The starting design is a helical minibinder of 84 residues, directed at the DNA mismatch repair protein MutS from a Marinimicrobia bacterium, possibly just one domain of it.

Target sequence: MEEPVELPIDGILDLHSFNPREIKSLISDYIEECVGRNITRIRIIHGKGTGILRRKVHAILRKNRFVESFRVAYDDSSATGATIVNLVNREGDR

Starting binder sequence: MSELLRRAYEENYRIIDRFLELKERIENGETNDIEEAKRIAQELFDAWERAERSLPEEEQDEVDDKMDDHLTDVIEFVPRLEAQ

Modelled complex:
Amino acid sequence: MEEPVELPIDGILDLHSFNPREIKSLISDYIEECVGRNITRIRIIHGKGTGILRRKVHAILRKNRFVESFRVAYDDSSATGATIVNLVNREGDR
Amino acid sequence: MSELLRRAYEENYRIIDRFLELKERIENGETNDIEEAKRIAQELFDAWERAERSLPEEEQDEVDDKMDDHLTDVIEFVPRLEAQ
Repeated sequence: MEEPVELPIDGILDLHSFNPREIKSLISDYIEECVGRNITRIRIIHGKGTGILRRKVHAILRKNRFVESFRVAYDDSSATGATIVNLVNREGDR
Repeated sequence: MSELLRRAYEENYRIIDRFLELKERIENGETNDIEEAKRIAQELFDAWERAERSLPEEEQDEVDDKMDDHLTDVIEFVPRLEAQ
């Protein structure tokens, strides 16, 4: 955002400003950075609309070995346009 | 190639062809059926997700590689049609 969290790995990845062709690698790279920093819960912001970006994101998450689970942000029916992702905990090194 | 993989390709391509035809008509000003474009996009992702549930990972990866550009085109096009 304006906090130039330029590449700060703070658990929030906003996809709105990225080229859709970069999304797969962007998500994979971001998750690996988060795992390496023991960030085990992240939020991926994909937008509301028709939900097709969300579905692409969910497909990528289903195949990522570091993802334990994910769901649309909470059970909030207002649809915030984000997905909460729980990542494996690197702390055990297992 | 396995029969499941062949069926996944056939289903996905059928839907992609419908999407591309509608997209071209919208771009040419022949129609403005945005709701149909959204519907077809959902159908494509439904079919894509079904393939993930029924194919081995190696074949899922093959389908993903082959379809990636098409899925991306849908992601680029459909959100631009949303009221904005």

The binder lays its second and third helices across a strongly basic surface. Its F45 and I75 sit against a patch formed by target I52, L53 and the stems of R55 and K56, while its acidic side chains pair with target R21, R55, K56, R62 and K63. All structures and binding effects described here are inferred by computation, and none has been measured. Each mutant is compared with the baseline, the best design up to that point, and every replacement is in the binder.

## Mutant 1: D64E

D64E is predicted to be severely damaging. In the baseline, D64 on helix 3 forms a salt bridge with target K63, whereas the mutant cannot be placed on the target with any certainty. Glutamate keeps the charge, so its extra length may be the difficulty.

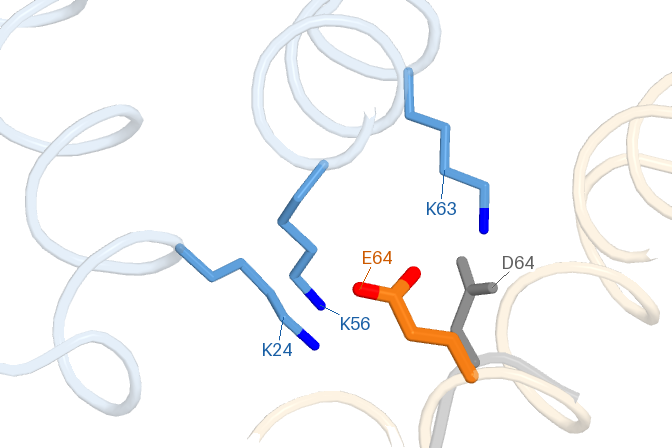
D64E laid onto the baseline pose near target K24, K56 and K63, with the old side chain gray, the new one orange and target residues blue. Here and below, any dashes link polar atoms that lie close in one sampled model; some don't hold up in repeat predictions, and the text doesn't count them.

## Mutant 2: T72N

T72N is predicted to be tolerated, with no clear gain. T72 on helix 3 rests against target P20 and R21. Asparagine keeps the R21 contact and gives up P20, but its amide accepts a hydrogen bond from target K56. The exchange appears roughly even, and the baseline stays.

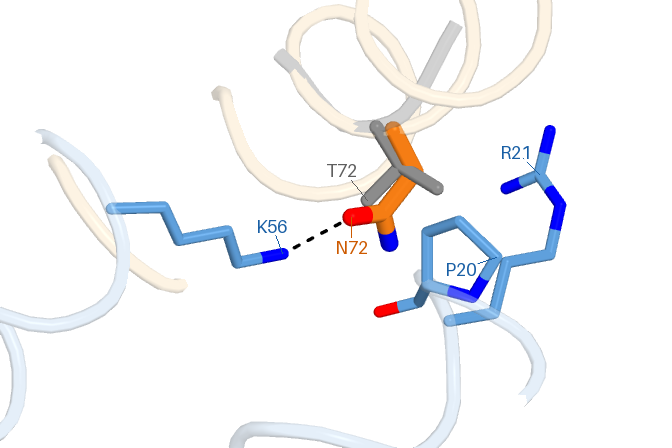
T72N with target P20, R21 and K56.

## Mutant 3: W48F

With W48F the binder is less likely to bind, by the model. W48 on helix 2 covers target K56 and A59. The smaller ring might cover them less well in this background, but the modelled complex is too uncertain to show that.

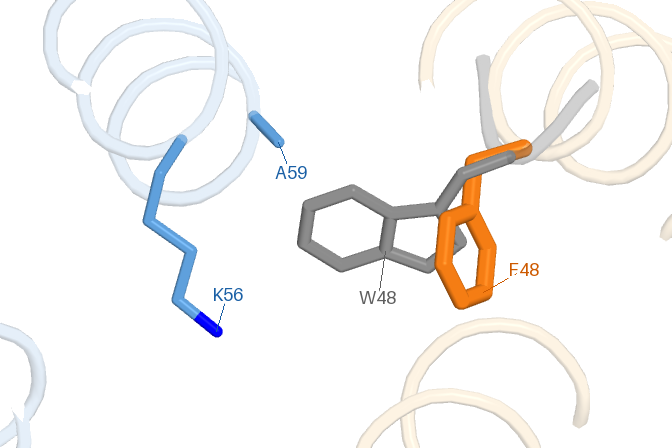
W48F laid onto the baseline pose beside target K56 and A59.

## Mutant 4: E52M

E52M is predicted to be advantageous and enters the baseline. This helix 2 position trades a salt bridge with target R62 for a light touch on target K63, while binder D64 switches its salt bridge from target K63 to K24. A flexible, nonpolar methionine may suit the lysine's hydrocarbon stem, though the rearranged pairing could matter as much.

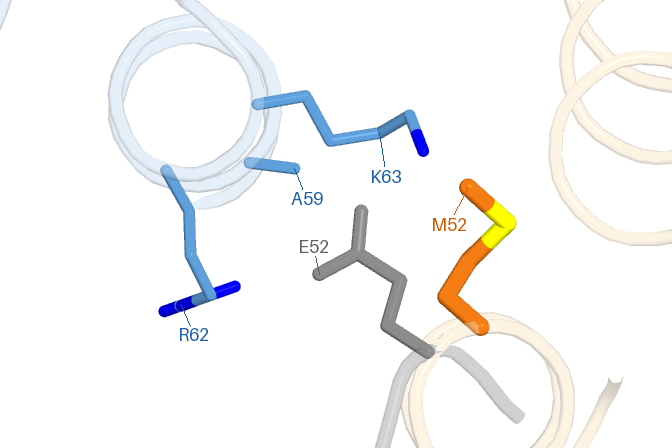
E52M with target A59, R62 and K63.

## Mutant 5: D73A+E82A

D73A+E82A is far less likely to bind, by the model, and has no dependable position on the target. Both replacements remove a helix 3 carboxylate: D73 pairs with target R21, and E82 only brushes target G49 and T50. The salt bridge seems the greater loss, but the effects are not separated.

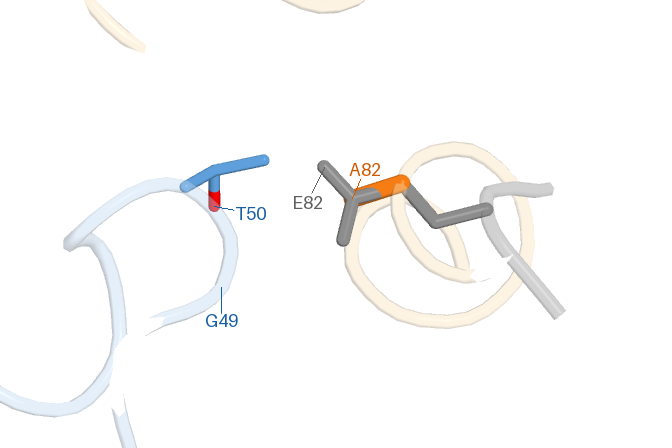
E82A with target G49 and T50.

## Mutant 6: E82Q

The model treats E82Q as tolerated, and the baseline is unchanged. Glutamine grazes target G49 and T50 just as glutamate does. A negative charge therefore seems dispensable at this end of helix 3, at least when size and polarity are preserved.

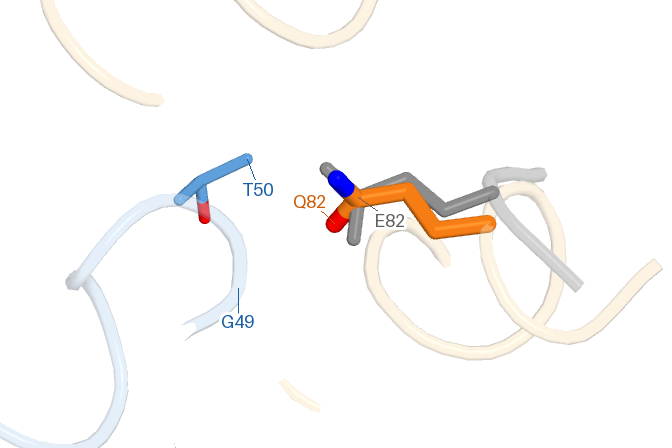
E82Q with target G49 and T50.

## Mutant 7: W48F+T72N

W48F+T72N is predicted to be strongly advantageous, and both replacements are carried forward. F48 leaves target K56 and only skims A59. N72 hydrogen-bonds to that lysine while retaining the threonine's contacts with target P20 and R21, and binder E76 loses its hold on P20.

In the starting design, W48F alone was predicted to be damaging and T72N merely tolerated. Perhaps the smaller ring frees target K56 to meet the asparagine more favorably. M52 is now present too, however, so the gain cannot be assigned to either replacement, or even to their pairing independently of that background.

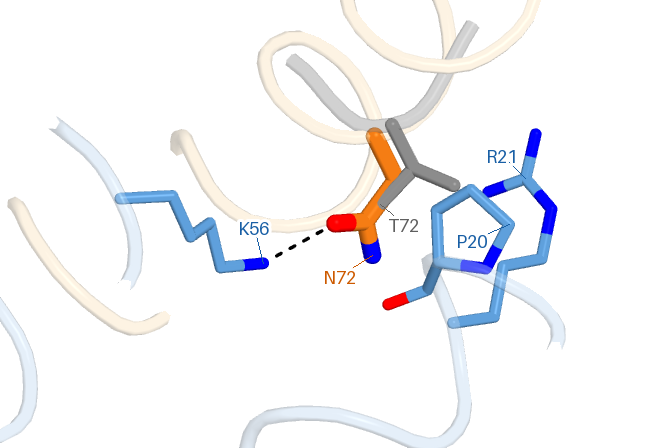
T72N with target P20, R21 and K56.

## Mutant 8: Y9F

Y9F makes no appreciable difference to predicted binding and is not retained. Neither ring makes lasting contact with the target from this helix 1 position, so removing the hydroxyl costs the interface nothing evident.

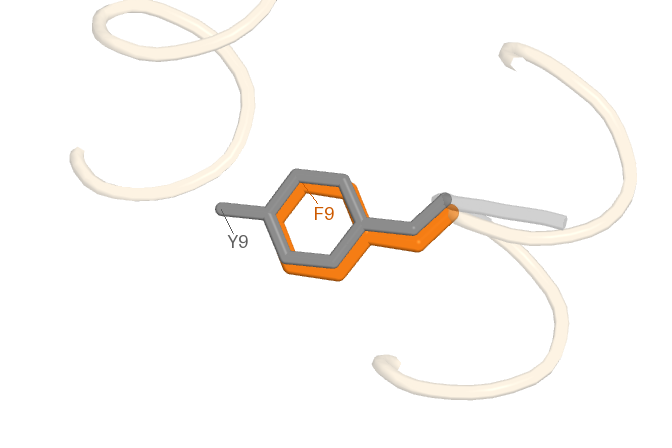
Y9F, with no target residue near enough to be drawn.

## Mutant 9: Q60I

Q60I is predicted to be damaging. In the baseline, Q60 on helix 3 hydrogen-bonds to target K63. Isoleucine can lie against the lysine but offers no partner for its ammonium group. Binder D64 gains a salt bridge to that lysine, apparently without making up the loss.

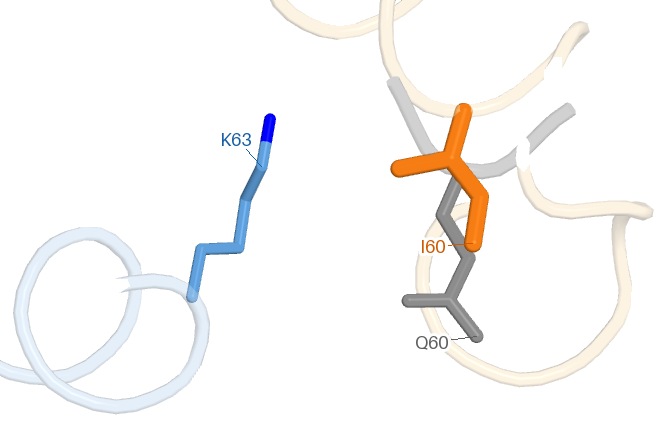
Q60I with target K63.

## Mutant 10: D46E+E49Q

By the model, D46E+E49Q is much less likely to bind, and no reliable complex emerges. D46 and E49 on helix 2 both form salt bridges with target R55. Lengthening one and neutralizing the other plausibly spoils their joint hold on the guanidinium group, although either replacement could be responsible.

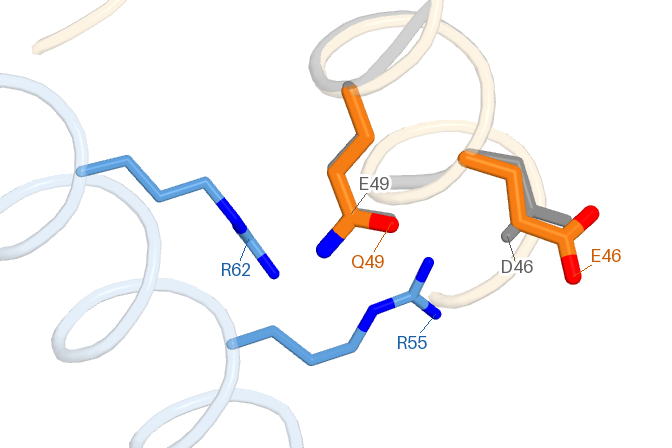
D46E+E49Q laid onto the baseline pose near target R55 and R62.

## Mutant 11: F45M+N72E

Severe damage is predicted for F45M+N72E, whose placement on the target is unresolved. F45 on helix 2 lies against target I52, R55 and K56, and N72 links the target's P20 and R21 region to K56. Methionine lacks the broad ring face, and glutamate adds length and charge among acidic binder neighbors. Either could upset the center of the interface.

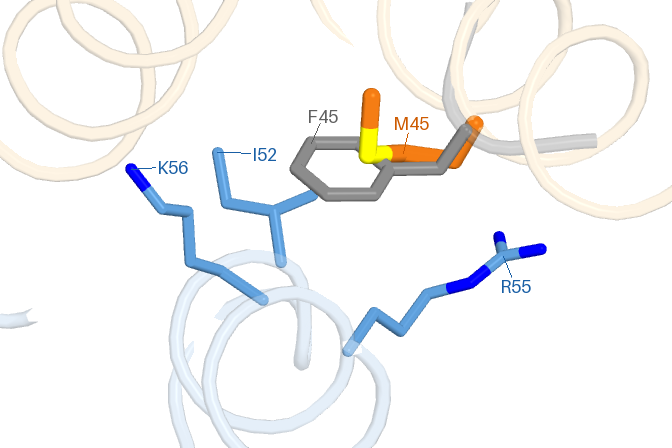
F45M laid onto the baseline pose beside target I52, R55 and K56.

## Mutant 12: L71T

L71T is predicted to be highly damaging. L71 on helix 3 makes only glancing contact with target K56. Threonine gains a hydrogen bond to it, but binder V78 loses contact with target I52. The leucine may support the binder's own helix packing, a role that a small polar residue would fill poorly.

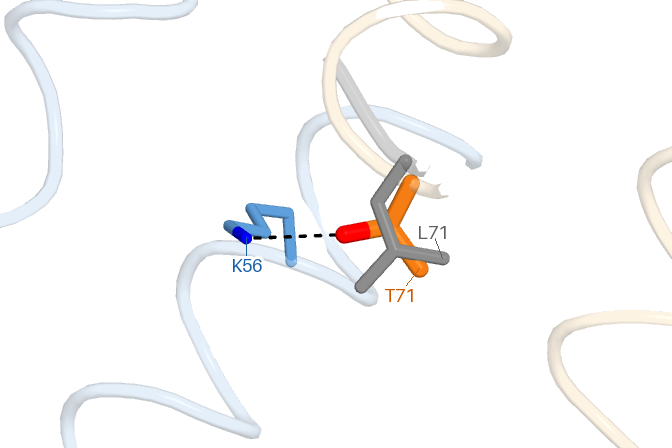
L71T with target K56.

## Mutant 13: E57Y+D69L

E57Y+D69L lowers the modelled likelihood of binding. Position 57, at the start of helix 3, stays at the fringe of target K63, whereas L69 abandons the aspartate's salt bridge with target R21. The hydrogen bonds from binder Q60 to target K63 and binder N72 to target K56 also vanish. These polar losses offer an explanation, but neither replacement is tested alone.

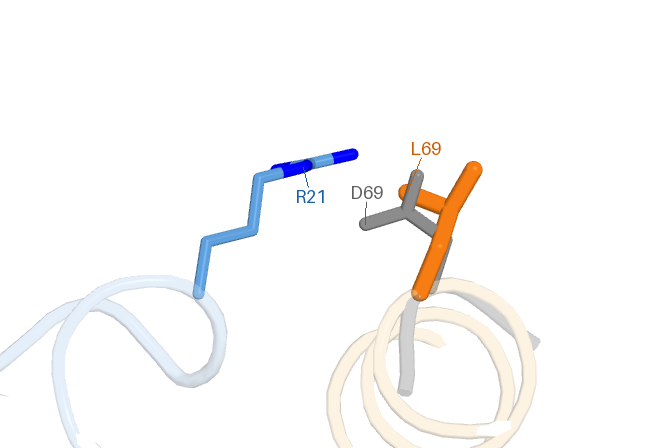
D69L with target R21.

## Mutant 14: K38Y+N72I

The prediction for K38Y+N72I is heavily damaging. Y38 on helix 2 meets target T50 as the lysine does. I72 lies against target R21 and K56 but cannot hydrogen-bond to K56, and it cedes target P20 to binder E76. Farther away, binder M52 and Q60 release target K63, and D64 releases target K24. The spread of losses suggests a shift of the whole binder, which either replacement might cause.

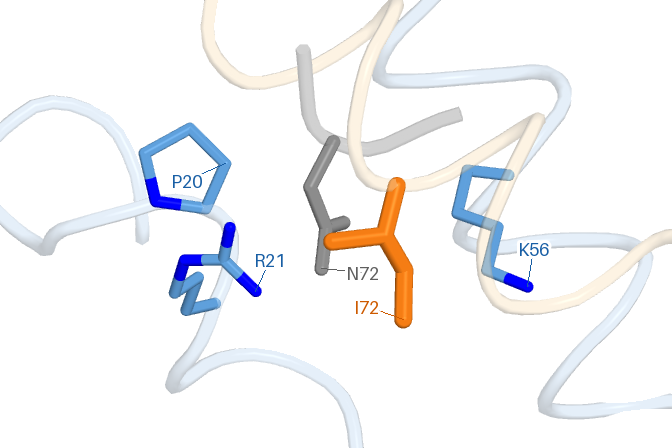
N72I with target P20, R21 and K56.

## Mutant 15: Q42D

Q42D is less likely to bind, by the model. Q42 on helix 2 hydrogen-bonds to target R55 and the backbone of T50. Aspartate makes a salt bridge and a backbone hydrogen bond with R55 but loses the T50 link. Binder V78 gains target T50, while M52 loses target K63. With binder D46 and E49 already on that arginine, another acid may crowd like charges together.

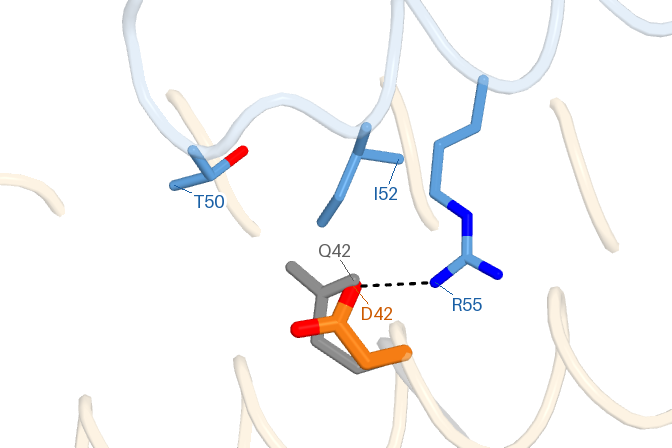
Q42D with target T50, I52 and R55.

## Mutant 16: M52R

M52R is predicted to be very damaging, leaving no trustworthy arrangement of the complex. In the baseline, M52 has settled against target K63. Arginine would bring a positive charge close to target R62 and K63, so repulsion is a reasonable inference.

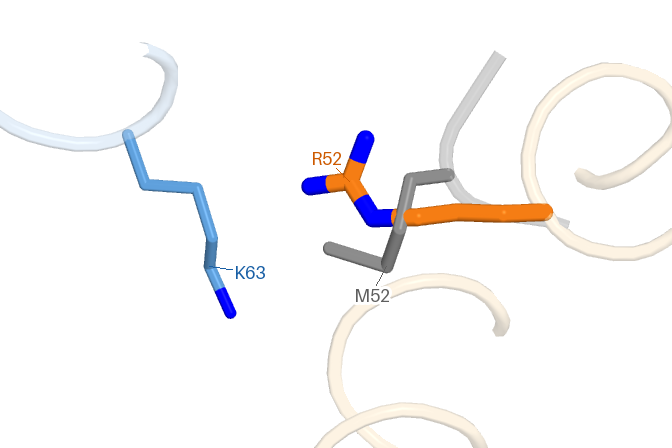
M52R with target K63.

## Mutant 17: P79Q

P79Q is more likely to bind, by the model, and joins the baseline. P79 grazes target I52, whereas glutamine lightly meets target P20 and L53. Binder V78 now reaches target T50, and E82 hydrogen-bonds to its backbone. Proline lacks the backbone NH of a regular helix, so removing it may let the end of helix 3 settle against the target loop.

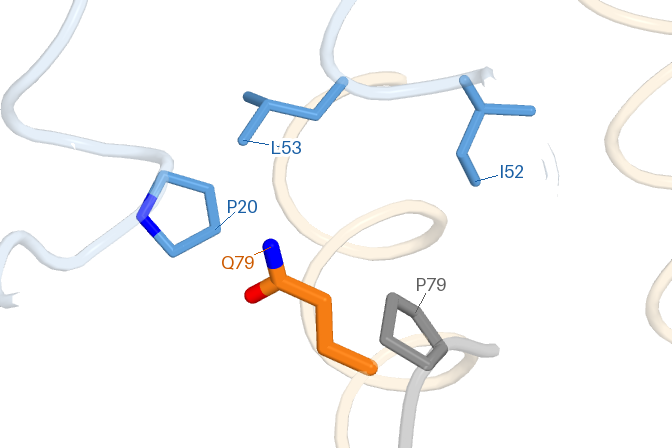
P79Q with target P20, I52 and L53.

## Mutant 18: Q60Y

For Q60Y, the predicted effect is damaging. Tyrosine rests against target K63 without the glutamine's hydrogen bond, and binder M52 loses contact with that lysine. As with isoleucine, a new salt bridge from binder D64 to target K63 does not appear to compensate. Both results suggest that this position benefits from a well-placed amide more than from added nonpolar surface.

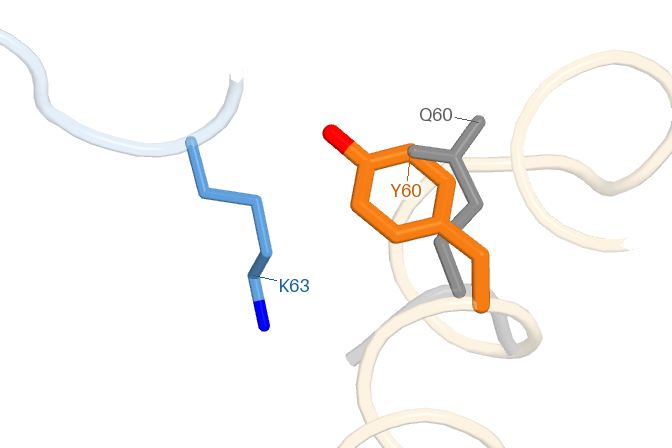
Q60Y with target K63.

## Mutant 19: Q42K+E57L

Q42K+E57L is predicted to be tolerated and does not displace the baseline. K42 leans on target T50 without the glutamine's hydrogen bonds, and L57 remains marginal to target K63. Binder M52 and Q60 lose target K63, and V78 loses target T50. The contacts do not explain why these losses cost so little.

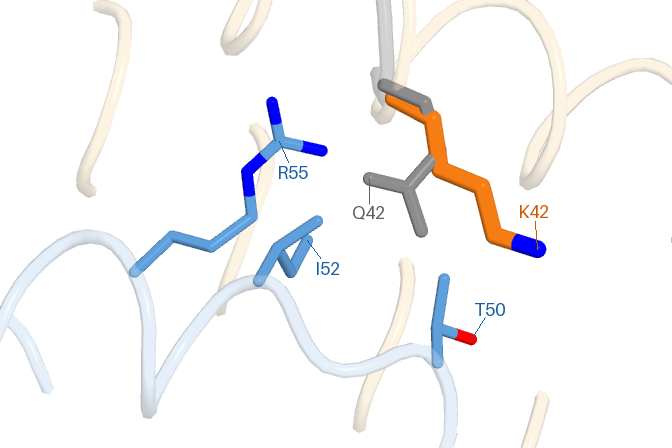
Q42K with target T50, I52 and R55.

## The resulting design

The best design carries W48F+E52M+T72N+P79Q. It is much more likely to bind than the starting design, by the model, and its interface is predicted with confidence.

Final binder sequence: MSELLRRAYEENYRIIDRFLELKERIENGETNDIEEAKRIAQELFDAFERAMRSLPEEEQDEVDDKMDDHLNDVIEFVQRLEAQ

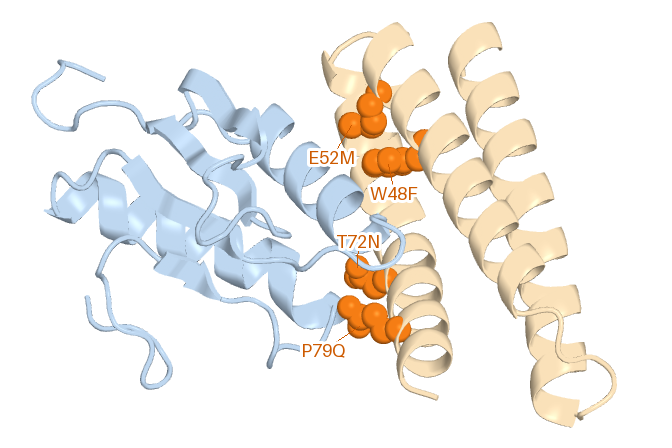
The final complex, with the target pale blue, the binder pale orange and side chains that differ from the start shown as orange spheres.

## What the target wants

The predictions favor a nonpolar center surrounded by precisely placed acids and amides. Binder F45 and I75, joined by A41 and V78, cover the region around target I52. Around them, binder D46 and E49 pair with target R55, D68 with K56, D69 and D73 with R21, D61 with K63, and D64 with K24. Support for these individual roles varies, since several positions were changed only in pairs and others never.

Neutral amides are favored at binder position 60, facing target K63, and at 72, facing target K56, the latter in company with F48 and M52. Position 52 does best with methionine among the residues tried, 71 with leucine over threonine, and 79 with glutamine over proline. Position 9 accepts phenylalanine and 82 a neutral amide, while the hydrogen bonds of Q42 appear dispensable in at least one combination.

The predictions argue against a positive charge at binder position 52, an extra acid at 42, hydrophobic replacements at 60, and stripping away the acids that face target R21. Even lengthening an acid can be costly, as D64E shows in the starting design. On this basic surface, the model appears to reward the placement of a polar group and its fit with its neighbors more than the mere addition of a salt bridge or hydrogen bond.